# Reshaping a minibinder against a Planctomycetia adhesin domain

Our starting design was an 82-residue minibinder, modelled with its strands and first helix against an adhesin domain-containing protein from Planctomycetia. All the structures and outcomes that follow came from computation, and none was measured in a laboratory.

The target, possibly a single domain of the protein: MHQICLVLSTLVVWSFGHSLMAEHFSYGDKEPAGLHNERFSGQYCRISVYGPTGGSYVKGNYSDPEGELKISVDRLSYLEVSGRAKSVVITFVDLSSNVNLTNLDVGTGGITIQSVNRRSKVNIGQCEGPVSIKSVESSSISVPPDTKVIGRDKLTDGSSLYFEEP

The starting binder: MKLPGYKEVKTYEREYSEEELKAIFSNQDEKAQKKLKKLFEEGKPVFIPVYEDDDEVIFIFLKKNKEKNLVRVLMFEFEKED

A model of the two together, with the target as the first chain:
């Protein structure tokens, strides 16, 4: 009787734990577009920050040293994430948006920047793996001085890459 | 608002704290930053162009909401007619 109950409890926790490791957080559909002080979670976590009219402000913590964090920020919006991730994918940061990762420690998976456009900015903190750039246009990226950057030729149209202490 | 050579596509209104405004518009140029400073220090309403490319321009109008200690922002988006 007791061993069967322990096994069932373990299976239920394991199943719920697995389903909770893949989450999508979406901001900007609500008014007002004020400060959101959040706790992000999940091994595959996606944060989307853009409102129907833009101008959202989101700040939070993501602490999963084995996790992948995907970020999309658009339309005059701001996202700040602190904590720890294994890897980050910046899907896009667009239309004068700002992403601040200076207090997010990124592990061996590094950071992939797929698109940063139209006068946007990304500030990156400590990163064990490389920062891999696929496209940055009319925008700026800031990384710590010792950061390995791949794809420096993918910054175009007046873009800047800065090596700065956070 | 009317802007020659442009059509207004949409407007919206939001309210922000000064902290939120500073963060959202931290990547704006020196002219915009000076106008934000006038708003914060003097309380004067300001117009700020916050984005422009070949097809569109975006302005904001900012006015303090002294009763709530917030800043009211009207955002105007315009598309070039050509």
């Amino acid at each position: 009787m007791h061993q069967i109950c322990l096994v069932l409890s373990t299976l239920v926790v394991w199943s719920f734990g697995h389903s909770l490791m893949a989450e999508h957080f979406s901001y900007g559909d609500k008014e007002p577009a004020g400060l959101h002080n959040e706790r992000f979670s999940g091994q595959y976590c996606r944060i989307s920050v853009y409102g129907p009219t833009g101008g959202s402000y989101v700040k939070g913590n993501y602490s999963d040293p084995e996790g992948e964090l995907k970020i999309s920020v658009d339309r005059l919006s701001y996202l700040e994430v602190s904590g720890r991730a294994k890897s980050v994918v910046i899907t896009f940061v667009d239309l004068s948006s700002n992403v601040n990762l200076t207090n997010l420690d990124v592990g061996t998976g590094g950071i992939t920047i797929q698109s940063v456009n139209r006068r946007s900015k990304v500030n990156i903190g400590q990163c064990e793996g490389p920062v891999s750039i696929k496209s940055v246009e009319s925008s700026s990226i800031s990384v710590p001085p010792d950061t390995k950057v791949i794809g420096r030729d993918k910054l175009t149209d007046g873009s800047s890459l800065y090596f700065e202490e956070p | 608002m009317k802007l020659p050579g442009y059509k207004e596509v949409k407007t919206y209104e939001r309210e922000y704290s000064e902290e939120e405004l500073k963060a959202i518009f931290s990547n704006q140029d020196e002219k915009a930053q000076k106008k934000l400073k006038k708003l914060f220090e003097e309380g004067k309403p300001v117009f700020i162009p916050v984005y422009e490319d070949d097809d569109e321009v975006i302005f904001i109008f900012l006015k303090k909401n002294k009763e709530k200690n917030l800043v009211r922002v009207l955002m105007f988006e315009f598309e070039k007619e050509d």

Let's first see how it sat. The binder's first strand ran past target residues Thr53 to Gly55, its helix rested on the target's Tyr57 and Tyr78, and the following loop reached Asn98, Arg119 and Lys121. Its other strands met the target's Leu76, Leu95 and Arg118. Each round made a substitution in the running best and was judged against it.

## Round 1: D53N

We begin in the binder's second strand, where D53N was predicted to leave binding about the same. Asp53 had only grazed the target's Arg118, and the asparagine found no lasting partner. Elsewhere, binder Asp29 gained a salt bridge to target Arg119, without a net benefit. The charge at position 53 apparently mattered little, and the starting design remained the running best.

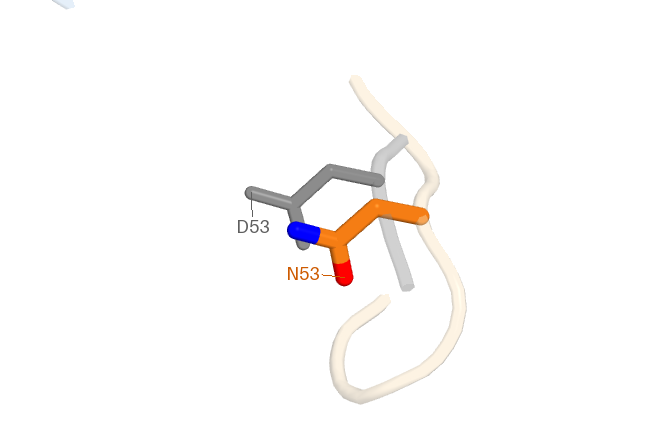
D53N, with the old binder laid onto the new pose, the old side chain gray and the new one orange; target residues, blue in these close-ups, are too distant to appear here. Here and below, any dashes link polar atoms that lie close in one sampled model; the text goes by what most predictions agree on, which may be fewer bonds.

## Round 2: S26D

S26D, in the loop after the helix, was predicted to strengthen binding. The serine had hydrogen-bonded to the target's Asn98, whereas the aspartate formed a salt bridge with its Lys121. Pairing a carboxylate with that positive charge is a plausible source of the gain, though other contacts moved too. Binder Glu20 engaged His36 and Asp29 paired with Arg119, while Glu56 let go of Arg118 and Ile58 of Leu95. Asp26 was carried forward.

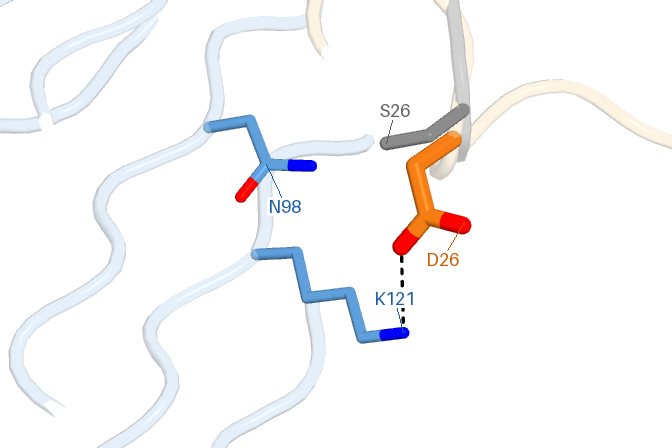
S26D beside the target's Asn98 and Lys121.

## Round 3: I24F

In the helix, I24F was predicted to impair binding severely. Ile24 had rested against the target's Tyr57, and with phenylalanine the binder could not be placed reliably. You might expect two aromatic rings to suit each other, but a rigid ring needs more room than isoleucine, and it may not have had that room. Isoleucine stayed.

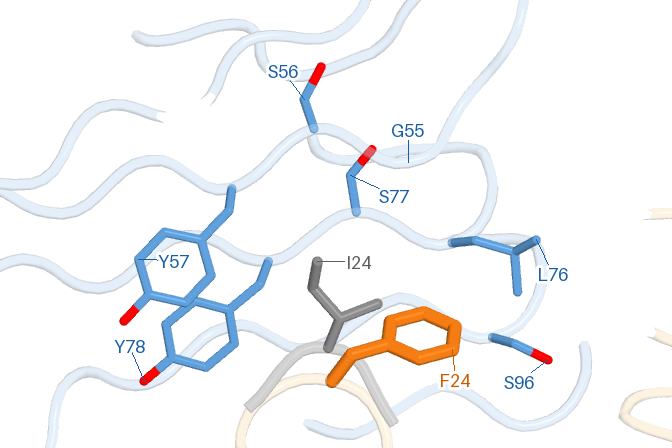
I24F among target residues including Tyr57, Leu76 and Tyr78.

## Round 4: Y51F

The variant carrying Y51F, in the second strand, was predicted to bind worse. Tyr51 had lain against the target's Leu95 and Arg118, and the variant's position on the target was uncertain. Phenylalanine lacks only the hydroxyl, which suggests that this group mattered, perhaps by suiting the polar surroundings of an arginine. No hydrogen bond from it had been identified, however, so the contacts leave the cause open. We kept tyrosine.

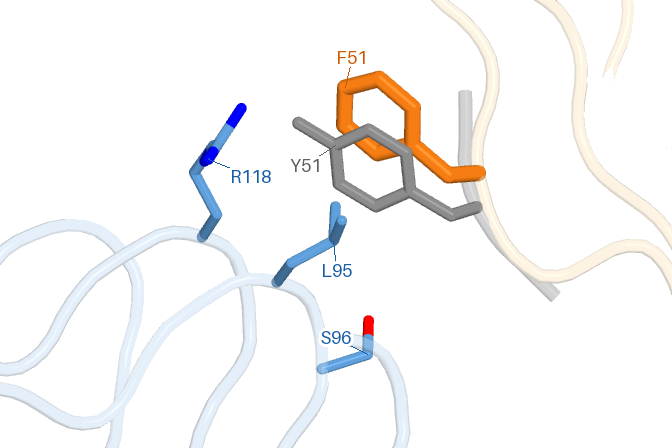
Y51F laid onto the earlier design's pose, near the target's Leu95, Ser96 and Arg118.

## Round 5: Y12L

Over in the first strand, Y12L was expected to help binding. The tyrosine had leaned on the target's Thr53, and the leucine met Pro32 instead. Binder Glu19 also gained a hydrogen bond to Tyr57, while Asp29 lost its salt bridge to Arg119. Leucine is a natural partner for proline's nonpolar ring, and its smaller size may have let the strand settle more comfortably. Leu12 joined Asp26 in the running best.

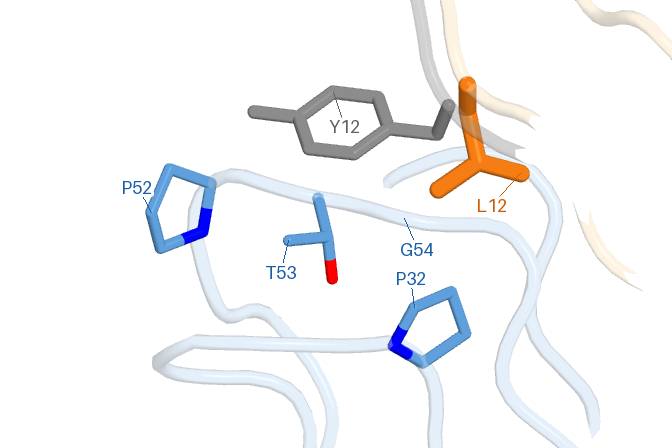
Y12L near the target's Pro32, Pro52, Thr53 and Gly54.

## Round 6: D29Y

Back in the loop, D29Y was expected to hurt binding. By this stage Asp29 only brushed the target's Arg119, and the tyrosine made no consistent contact. Binder Lys10 came against Pro52, and Glu19 lost its hydrogen bond to Tyr57. Even a loosely placed acid may benefit from a nearby arginine, although these contacts do not firmly explain the result. The substitution was dropped.

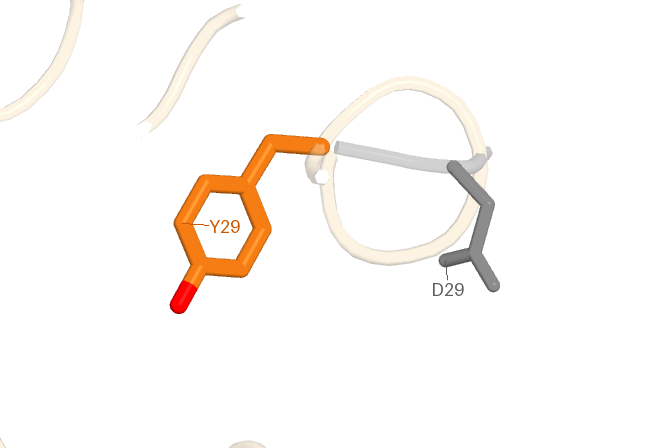
D29Y, with the old binder laid onto the new pose and no target residue near enough to be drawn.

## Round 7: D26K

Reversing a charge in the same loop, D26K was predicted to weaken binding. The aspartate's salt bridge to target Lys121 disappeared, and the new lysine lay against Asn98. Binder Asn27 also lost touch with Lys121, while Lys10 gained contact with Pro52. Aspartate had now outperformed both serine and lysine here, which points to a preference for negative charge opposite Lys121. Asp26 remained.

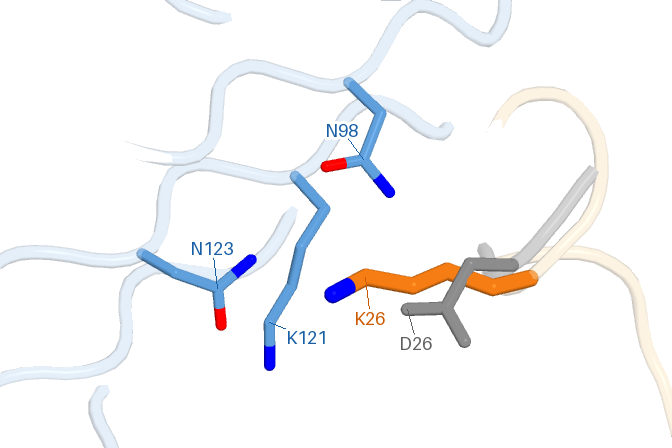
D26K with the target's Asn98, Lys121 and Asn123.

## Round 8: E20N

With E20N in the helix, the design was predicted to bind far worse. Glu20 had hydrogen-bonded to the target's His36 and nestled against both that residue and Tyr57. The variant had no dependable binding arrangement. Asparagine is shorter and uncharged, so lost reach, lost charge or both could have been responsible. Glutamate was retained.

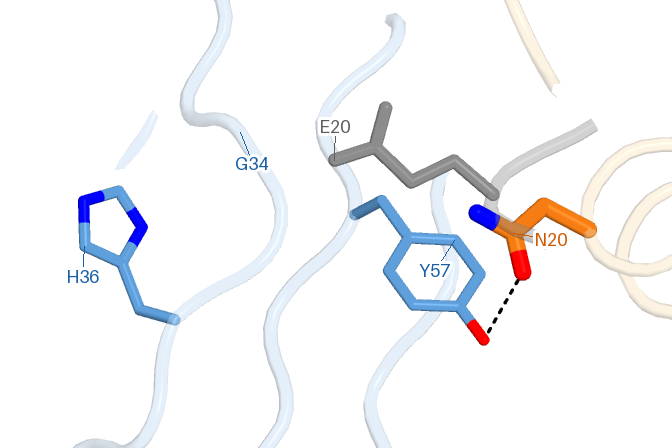
E20N near the target's Gly34, His36 and Tyr57.

## Round 9: K10Y

K10Y, in the first strand, was predicted to weaken binding sharply. Lys10 had sat close to the target's similarly charged Arg75, but it had also hydrogen-bonded to the backbone of Pro52 and touched Thr53. With tyrosine, no convincing pose emerged. A bulky ring may have been unable to reproduce what the long, flexible lysine did, and we stayed with lysine.

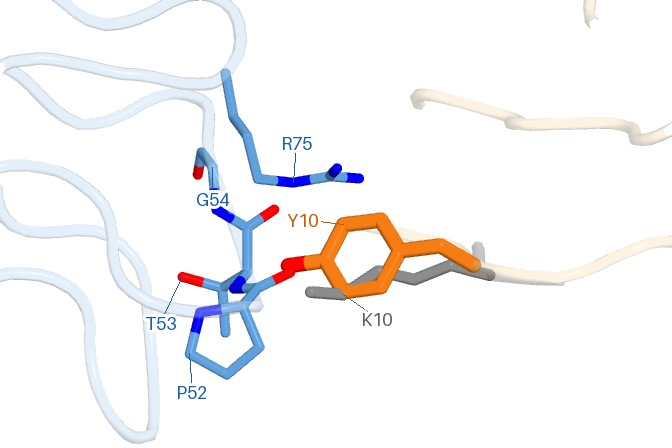
K10Y laid onto the earlier design's pose, beside the target's Pro52, Thr53 and Arg75.

## Round 10: Y51E

Returning to the second strand, Y51E was expected to hurt binding badly. Tyr51 had been in contact with the target's Leu95, Arg118 and Arg119, and the variant's placement was unreliable. An acid looks attractive beside arginines, but it offers no broad surface to leucine or to the arginines' hydrocarbon stems. Since phenylalanine had also fallen short, though by less, both ring and hydroxyl seemed useful. Tyr51 stayed.

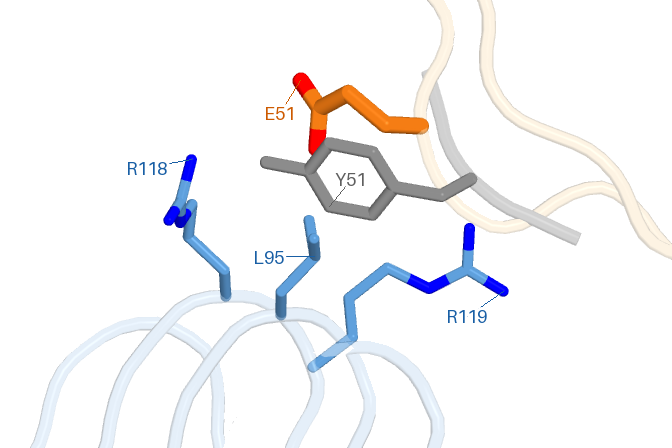
Y51E laid onto the earlier design's pose, next to the target's Leu95, Arg118 and Arg119.

## Round 11: N27S

The loop substitution N27S was predicted to impair binding. Asn27 had hydrogen-bonded to the target's Ser96 and the backbone of Arg119, and had touched Lys121. Serine instead bonded to Asn98 through both backbone and side chain and lay against Ser120, while binder Asp26 added close contact with Lys121. The longer amide may have tied the target's neighbouring loops together in a way serine could not. We kept Asn27.

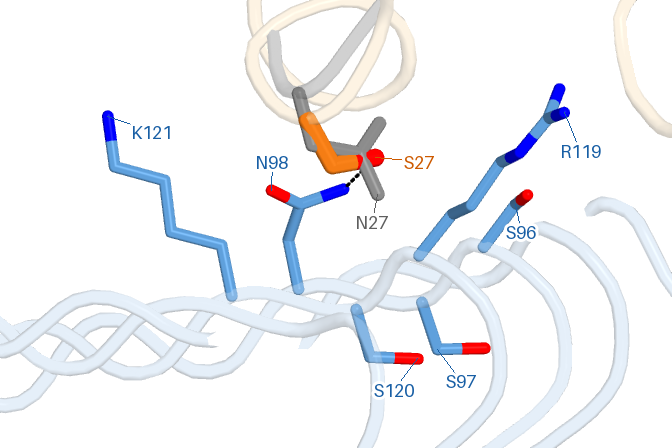
N27S among the target's Ser96, Asn98, Arg119, Ser120 and Lys121.

## Round 12: A23L

A23L, in the helix, was predicted to make the design bind much worse. Ala23 had tucked its methyl group against the target's Tyr57 and Tyr78, and with leucine the complex could not be modelled with confidence. Leucine generally suits aromatic neighbours, so the likelier problem was space. Alanine was left in place.

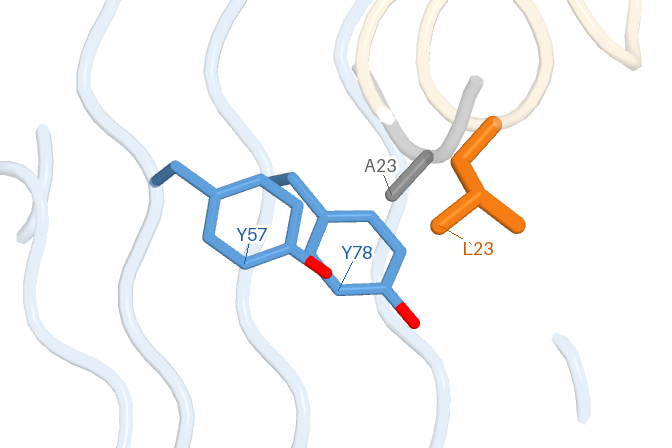
A23L at the target's Tyr57 and Tyr78.

## Round 13: K10D

Next came K10D in the first strand, which was predicted to weaken binding. Notice that the aspartate did form a salt bridge with the target's Arg75, replacing a potential repulsion. But it gave up lysine's hydrogen bond to the Pro52 backbone and its contact with Thr53. Taken with the tyrosine result, this suggests that lysine's reach and ability to donate a hydrogen bond outweighed its awkward charge. Lys10 was retained.

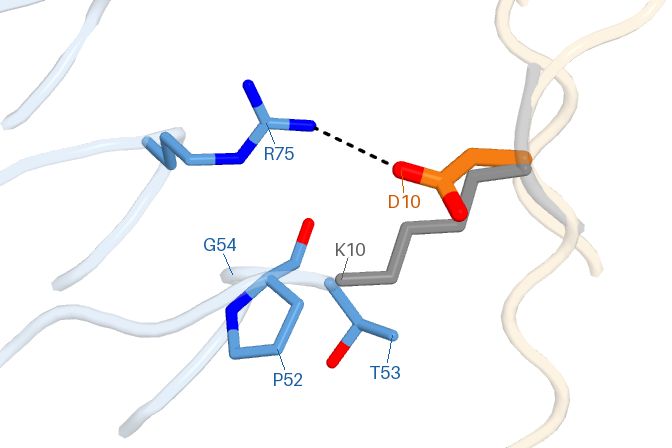
K10D with the target's Pro52, Thr53, Gly54 and Arg75.

## Round 14: Q28H

Q28H, in the loop, was predicted to improve binding. Gln28 had hydrogen-bonded to the target's Ser96 and Arg119, whereas histidine lay against Tyr162 and Glu164 and hydrogen-bonded to the latter. A polar aromatic ring suits such a pair of neighbours.

The whole pose shifted as well, so the gain need not have been purely local. Binder Leu12 moved from Pro32 to Gly54 and Arg75, and Arg14 bonded to the backbone of Gly55. Glu19 lost its bond to Tyr57, and Glu20 no longer pressed against His36. His28 entered the running best.

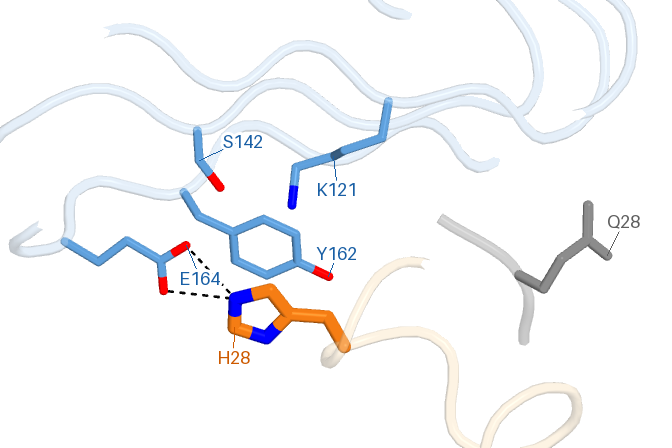
Q28H, with the old binder laid onto the new pose, near the target's Lys121, Ser142, Tyr162 and Glu164.

## Round 15: A23D

In the helix again, A23D was predicted to impair binding greatly. Ala23 now touched the target's Tyr78 and made a backbone hydrogen bond to Asn98. Aspartate preserved both and added contact with Tyr57, including a hydrogen bond, so the contacts alone do not explain the loss. Stripping water from a charge between aromatic rings may have been costly. With leucine also disfavored, the position seemed to need something small and nonpolar, and Ala23 stayed.

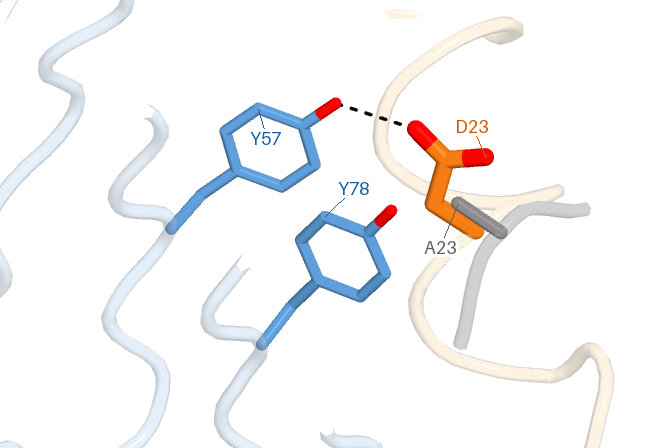
A23D beside the target's Tyr57 and Tyr78.

## Round 16: R14K

With R14K in the first strand, the design was predicted to bind better. Arg14 had lain against the target's Pro32 and Gly55 and hydrogen-bonded to the Gly55 backbone, while lysine made only glancing contact with Ser56. The contacts offer no clear reason for the gain, though the slimmer side chain may have been easier to accommodate. Lys14 was carried forward.

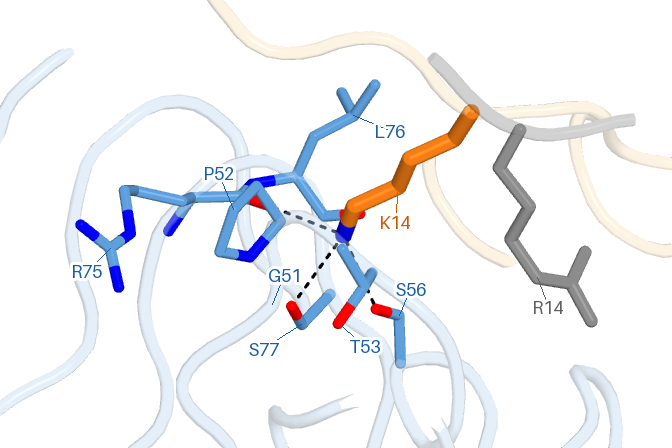
R14K near target residues including Thr53, Ser56, Arg75 and Leu76.

## What this target wants from a binder

The overall best design combined Y12L, R14K, S26D and Q28H. It was predicted to bind far better than the starting design, and its interface was modelled with confidence.

Its sequence: MKLPGYKEVKTLEKEYSEEELKAIFDNHDEKAQKKLKKLFEEGKPVFIPVYEDDDEVIFIFLKKNKEKNLVRVLMFEFEKED

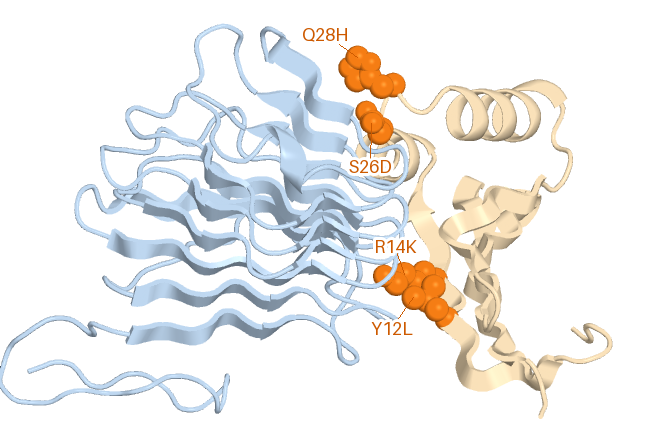
The final complex, with the target pale blue, the binder pale orange and the side chains that differ from the start as orange spheres.

So what do the predictions favor? First, they favor nonpolar cover for the target's Leu76 and Leu95. In the final model, binder Tyr16, Ile24, Phe25, Ile60, Val73 and Met75 gathered around Leu76, while Val50, Ile58 and Met75 covered Leu95. Of these, only Ile24 was varied, and it did better than phenylalanine. Facing the target's Tyr57 and Tyr78, the helix did best with a long glutamate at 20 and a small alanine at 23.

Second, they favor matched polar partners along the binder's loop: Asp26 for the target's Lys121, Asp29 for Arg119, and His28 for Tyr162 and Glu164. Asparagine beat serine at 27, although that comparison preceded the shift in pose. The target's Arg118 was met by Tyr51, preferred with both ring and hydroxyl, and by a salt bridge from Glu56. Along the first strand, the predictions favor leucine at 12 and lysine at 10 and 14.

Finally, they argue against extra bulk at binder positions 23 and 24, a negative charge at 23 and a positive one at 26. They also discourage adding an acid simply because an arginine is near: at positions 10 and 51, that was predicted to weaken binding.